The starting design is a 63-residue helical minibinder that lays its second helix against the target, a DUF1320 domain-containing protein from Hyphomicrobiales.

Target sequence: MYASLADMVERYGEVELLRLSVIDGPTPEDIADLRVEARVSRAIATAGDIVDSYLRKRYSTPLATPPASIVEATCVLARHWLSTSGSVNPSDSVTTAVAQTRAWLGRIATGDVTIEGLAPVAQSAAARVSDRPKIYEPGAGGMW

Starting binder sequence: DEEIQDLIREKIAATRAEIRRLRALLAAPSNRLTRADFRRSLRSPKISIRIYRKMLKRLEKQS

All structures and binding effects described here are computed predictions, with no measurement behind them.

The binder's Ile47 rests on Ala6, Val9 and Glu10 of a target helix, and Ile51 on the target's Leu5 and Ile31. Alongside them, binder Arg43 and Arg50 form salt bridges with target Glu10 and Glu14, and Ser44 hydrogen-bonds to target Asp7. Further along, the binder's Lys54, Met55, Arg58 and Leu59 meet the target's loop from Asp30 to Asp33 and the helical Leu34 and Glu37. Each variant is made from, and compared with, the best design so far, called the baseline.

## Arg16Glu

Arg16, on the binder's first helix, has no steady contact with the target. Reversing its charge is computed to be neutral, and the baseline stands. Glu16 makes no lasting contact either, which probably explains the indifference.

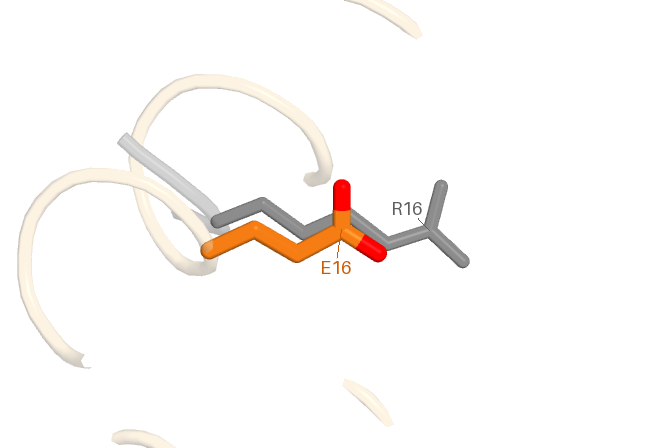
Arg16Glu, with no target residue near enough to draw; close-ups show old side chains in gray, new ones in orange and target residues in blue. Only one of the repeated predictions is pictured each time, with dashes for its possible hydrogen bonds; some don't hold up in repeat predictions, and the text doesn't count them.

## Ile51Trp

The binder's Ile51 sits against the target's Leu5 and Ile31. Tryptophan here is strongly disfavored by the calculation and is dropped. The binder no longer docks convincingly, perhaps because a broad, rigid indole cannot follow the aliphatic surface that isoleucine fits.

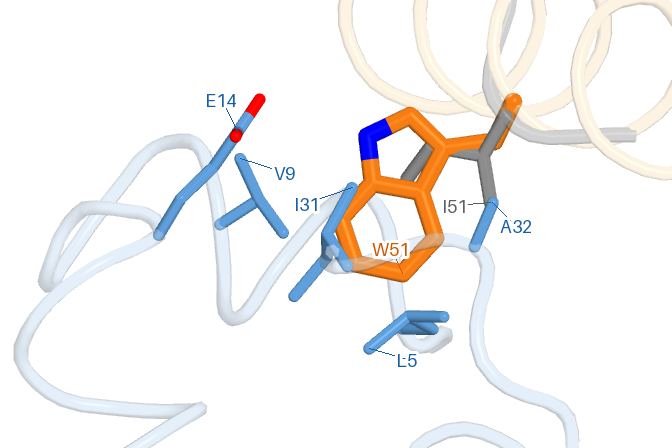
Ile51Trp, overlaid on the baseline pose, with target Leu5, Val9, Glu14, Ile31 and Ala32.

## Lys54Arg

Binder Lys54 pairs with the target's Asp30 and leans on Ala32. The calculation finds little to choose between lysine and arginine, so lysine stays. Arg54 bridges to both Glu14 and Asp30 but gives up the Ala32 contact, and the gain and loss may cancel.

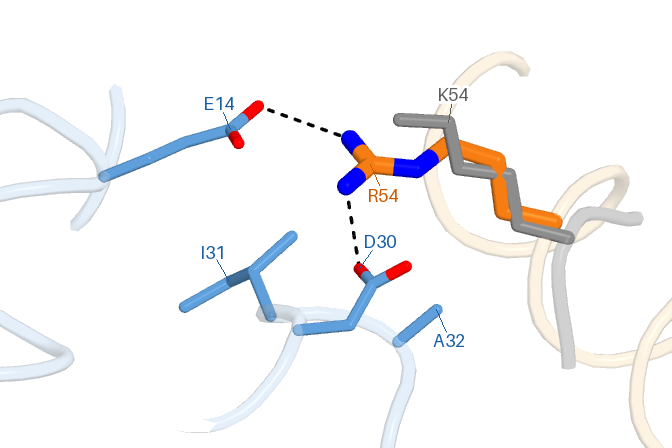
Lys54Arg with target Glu14, Asp30, Ile31 and Ala32.

## Arg43Phe

The binder's Arg43 lies along target Glu10 and forms a salt bridge with it. Phenylalanine is computed to be unfavorable and is not kept. No reliable pose emerges; presumably a nonpolar ring is a poor replacement for the carboxylate's charged partner.

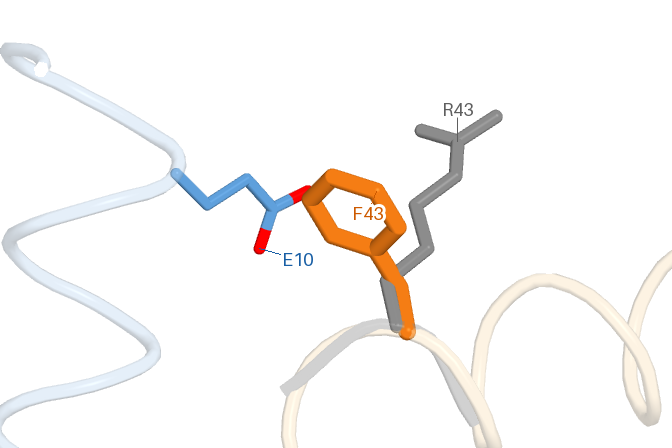
Arg43Phe with target Glu10.

## Met55Gln

Binder Met55 touches the target's Ala32, Leu34 and Glu37. Glutamine is favored by the calculation and enters the baseline. Gln55 still lies against Ala32 and Leu34 but now hydrogen-bonds to Glu37, so the likely benefit is a polar tip on a side chain of similar reach. Nearby, binder Arg58 loses its salt bridge to Asp30 and settles against Asp33.

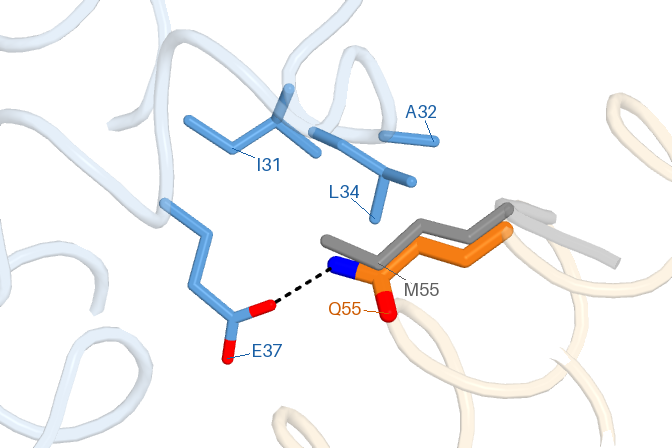
Met55Gln with target Ile31, Ala32, Leu34 and Glu37.

## Ala36His

Ala36 lies early in the binder's second helix, without steady target contact. Histidine is computed to make essentially no difference and is not adopted. It too stays clear of the target, so its ring apparently has nothing to offer the interface.

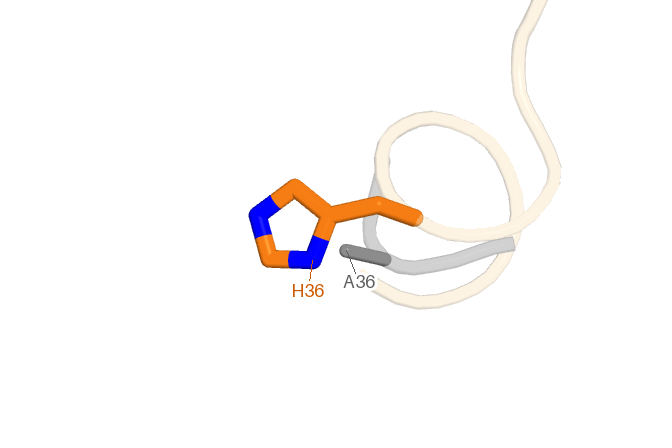
Ala36His, with no target residue close enough to show.

## Ile47Asn/Lys54Gln/Arg58Ile

In the baseline, binder Ile47 covers the target's Ala6, Val9 and Glu10, Lys54 touches Ala32, and Arg58 lies on Ala32 and Asp33, forming a salt bridge with the latter. Together the mutations are computed to be highly unfavorable, and none is retained. The placement becomes uncertain. Removing a hydrophobic contact and positive charges beside an acidic loop could each do harm, but the effects cannot be separated.

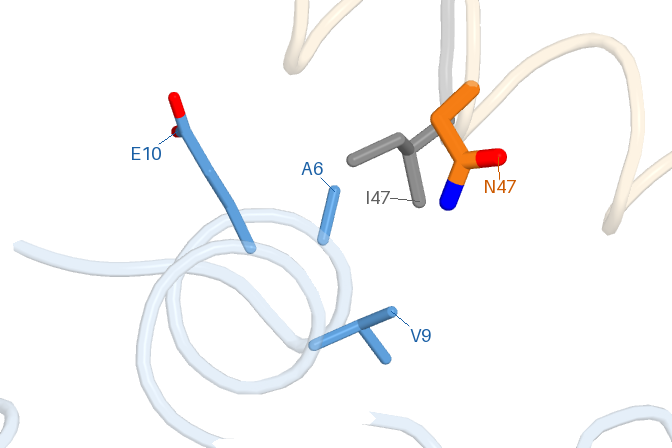
Ile47Asn from the combined variant, overlaid on the baseline pose, with target Ala6, Val9 and Glu10.

## Ile8Arg/Ser48Gln/Arg58Tyr

The binder's Ile8, on the first helix, has no steady target contact; Ser48 grazes target Ala6, and Arg58 engages Ala32 and Asp33. The calculation disfavors this combination, leaving the baseline unchanged. Gln48 rests on Ala6 and hydrogen-bonds to its backbone, but neither Arg8 nor Tyr58 holds a contact, and binder Leu59 leaves Leu34. Loosening this end of the helix may outweigh the new bond, although no single mutation can be blamed.

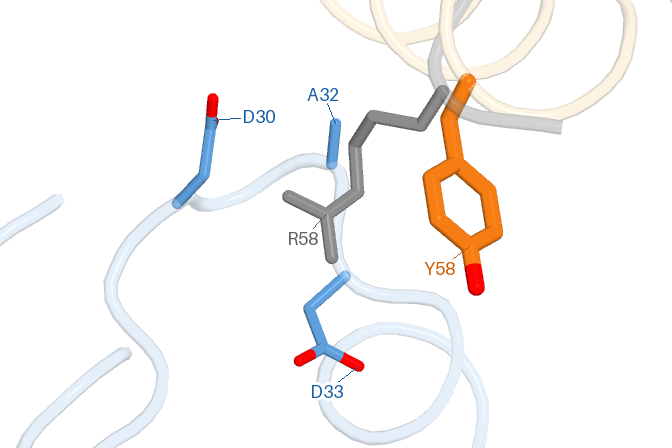
Arg58Tyr from the combined variant, with target Asp30, Ala32 and Asp33.

## Gln55His

Binder Gln55 lies on the target's Ala32 and Leu34 and hydrogen-bonds to Glu37. Histidine is computed to be very unfavorable, so glutamine remains. The variant has no dependable pose. Imidazole can donate a hydrogen bond, but probably lacks the reach and flexibility that methionine and glutamine share.

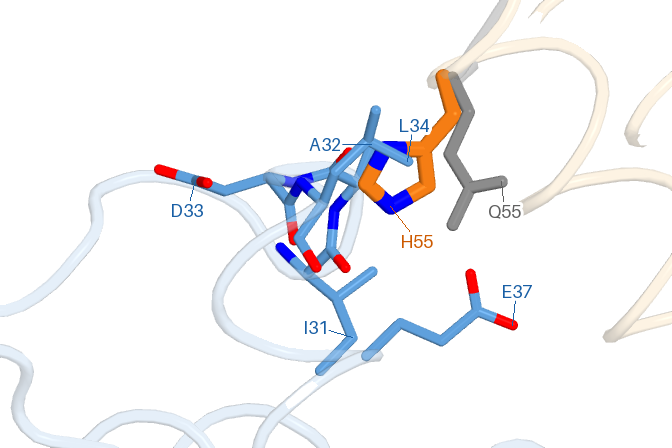
Gln55His, overlaid on the baseline pose, with target Ile31, Ala32, Asp33, Leu34 and Glu37.

## Ile47Tyr

This mutation replaces the binder isoleucine lying over target Ala6, Val9 and Glu10. It is disfavored by the calculation and set aside. Tyr47 keeps Ala6 and Val9 and hydrogen-bonds to Glu14, while binder Arg50 loses its salt bridge to that glutamate.

Other binder residues shift too: Ile51 trades Leu5 for Ala32, Gln55 bonds to the Ala32 backbone, and Arg58 leaves Ala32 and pairs with Asp30. The ring seems to buy its hydrogen bond by disturbing better contacts.

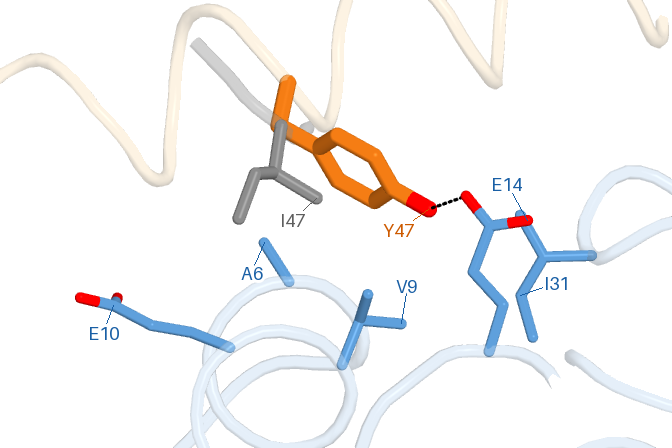
Ile47Tyr with target Ala6, Val9, Glu10, Glu14 and Ile31.

## Ser44Val

In the current baseline, binder Ser44 hydrogen-bonds to the target's Asp7 and Glu10. Valine is computed to be favorable and is carried forward. It gives up those bonds and nestles against Ala6, Asp7 and Glu10. Exposed hydrogen bonds compete with water, so covering Ala6 and the nonpolar stems of the acidic side chains may be worth more.

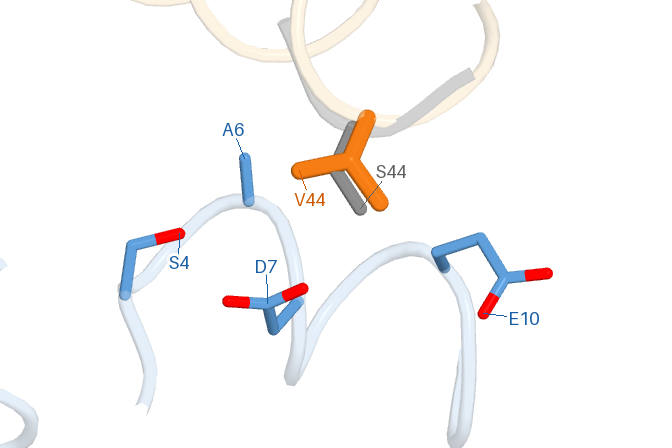
Ser44Val with target Ser4, Ala6, Asp7 and Glu10.

## Ile51Met

Methionine takes the place of binder Ile51, the partner of target Leu5 and Ile31. The change is heavily disfavored by the calculation and discarded, with no trustworthy pose. Since methionine is hydrophobic and similar in volume, this result and the tryptophan one suggest that isoleucine's compact, branched shape matters.

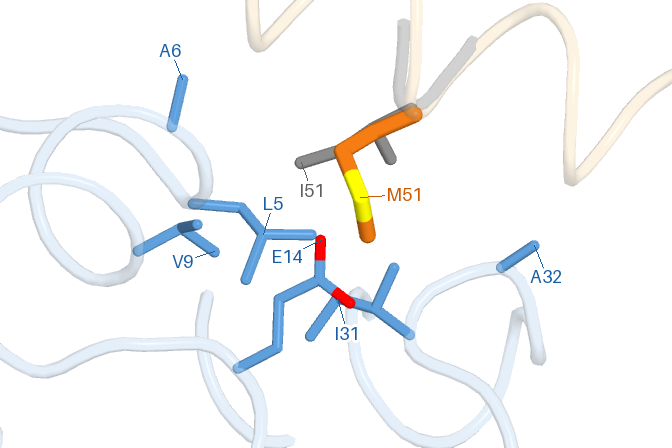
Ile51Met, overlaid on the baseline pose, with target Leu5, Ala6, Val9, Glu14, Ile31 and Ala32.

## Ile47Glu/Ser48Gln/Ile51Tyr

Binder Ile47 covers the target's Ala6, Val9 and Glu10, Ser48 brushes Ala6, and Ile51 meets Leu5 and Ile31. The set is computed to be strongly unfavorable and goes no further. Docking is unresolved. A carboxylate near Glu10 and a bulky ring at position 51 are both plausible causes, though neither is isolated here.

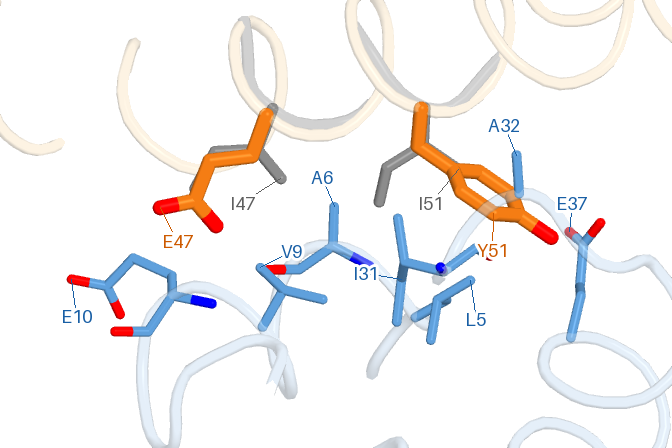
Ile51Tyr and Ile47Glu, overlaid on the baseline pose, with target Leu5, Ala6, Val9, Glu10, Ile31, Ala32 and Glu37.

## Ser48Val

The binder's Ser48 makes only glancing contact with target Ala6. The calculation sharply disfavors valine, and serine stays. No convincing pose remains, which so light a contact does not explain. Size alone seems unlikely, since an earlier variant docked with Gln48; branching next to the backbone may crowd the facing helix.

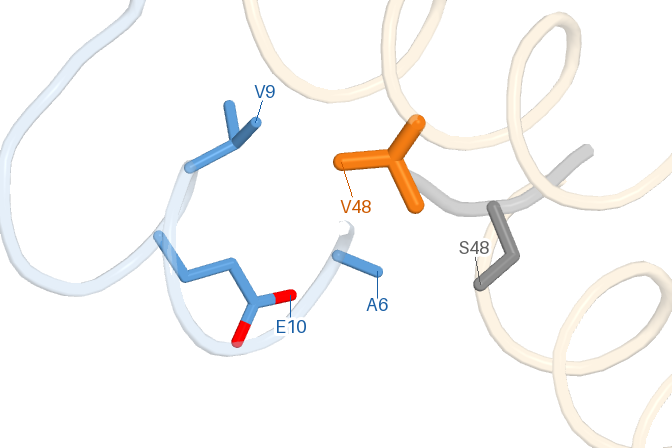
Ser48Val with target Ala6, Val9 and Glu10.

## Gln55Asp

Aspartate replaces binder Gln55, which contacts the target's Ala32 and Leu34 and bonds to Glu37. It is computed to be markedly unfavorable and is rejected. The binder finds no settled position, plausibly because aspartate is shorter, lacks the amide donor and brings negative charge toward Glu37.

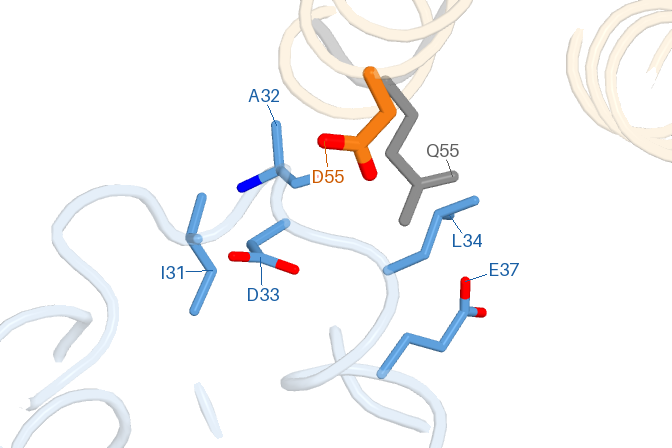
Gln55Asp, overlaid on the baseline pose, with target Ile31, Ala32, Asp33, Leu34 and Glu37.

## Ile51Trp with Val44 and Gln55

Tryptophan now replaces Ile51 in a binder carrying Val44 and Gln55, where the isoleucine still touches target Leu5 and Ile31. It is again strongly disfavored by the calculation and not kept. The pose is as uncertain as before, suggesting a local misfit that the other mutations do not relieve.

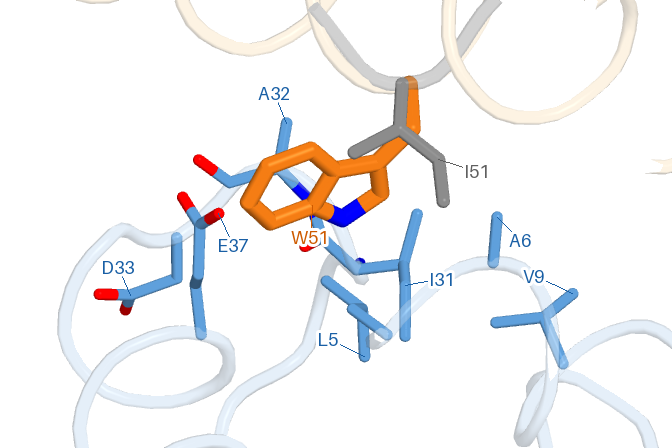
Ile51Trp, overlaid on the baseline pose, with target Leu5, Ala6, Val9, Ile31, Ala32, Asp33 and Glu37.

## Pro45Ala/Ser48Ala/Lys61Ala

Of these residues on the binder's second helix, Pro45 and Lys61 have no steady target contact, while Ser48 skims target Ala6. The combination is computed to be favorable and becomes the baseline. Ala48 only skims Ala6 too, and the other alanines make no steady contact, so the contacts do not explain the gain. Alanine favors helices, especially compared with proline, and may steady this one, but the credit belongs to the set.

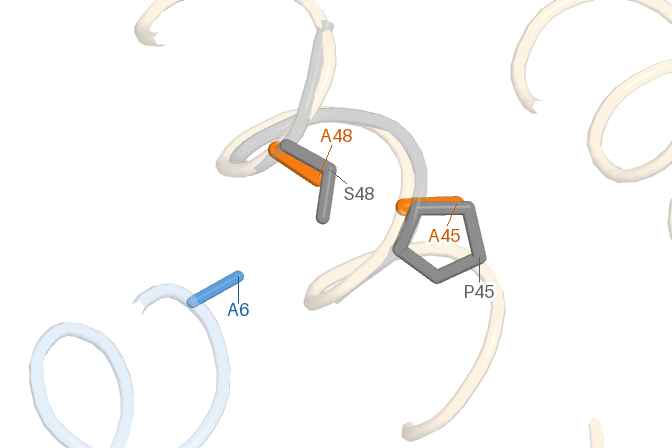
Ser48Ala and Pro45Ala with target Ala6.

## Ile47Lys

Lysine replaces binder Ile47 over the target's Ala6, Val9 and Glu10. The calculation disfavors it, and isoleucine stays. Lys47 lies on Val9 and Glu10 and forms a salt bridge with the latter, but the Ala6 contact disappears and binder Ile51 loses Ile31. As with tyrosine, a new polar interaction apparently fails to repay disrupted hydrophobic packing.

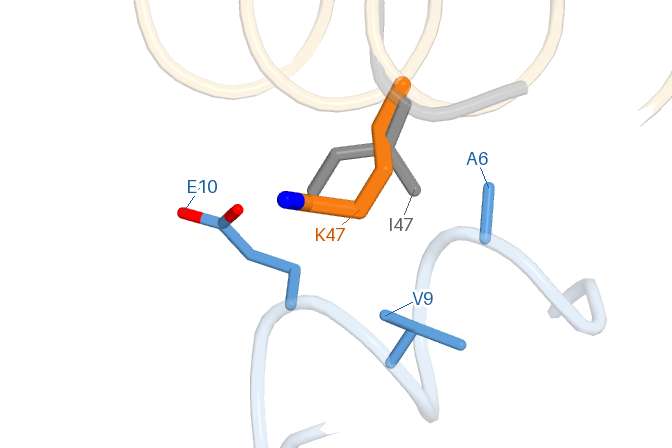
Ile47Lys with target Ala6, Val9 and Glu10.

## The final design

The best design overall carries Ser44Val/Pro45Ala/Ser48Ala/Met55Gln/Lys61Ala. It is strongly favored over the start by the calculation, and its interface is predicted with confidence.

Final binder sequence: DEEIQDLIREKIAATRAEIRRLRALLAAPSNRLTRADFRRSLRVAKIAIRIYRKQLKRLEAQS

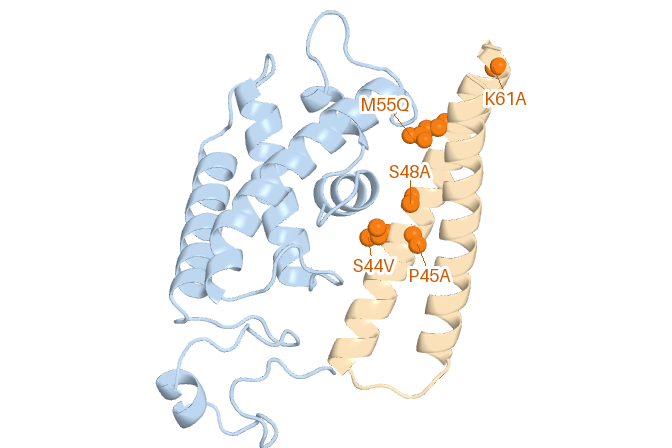
The final complex, with the target pale blue, the binder pale orange and side chains that differ from the start as orange spheres.

## What this target wants

The predictions favor a helix with branched aliphatic side chains at the center of its binding face: Val44 against the target's Ala6, Asp7 and Glu10, Ile47 over Ala6, Val9 and Glu10, and Ile51 on Leu5 and Ile31. Further along, binder position 55 does best with glutamine, which lies on Ala32 and Leu34 while bonding to Glu37, and Leu59 also covers Leu34.

Around this core, the modelled interface sets positive binder residues against target acids: Arg43 with Glu10, Arg50 with Glu14, Lys54 and Arg58 with Asp30, and Lys11, from the first helix, with Glu37. Position 54 accepts arginine or lysine. A small residue appears to suit position 48, and alanines at 45, 48 and 61 are favored as a group.

The predictions argue against tryptophan or methionine at 51, tyrosine or lysine at 47, histidine or aspartate at 55, valine at 48 and phenylalanine at 43. Overall, they favor keeping the close fit of the core over adding polar contacts that disturb it.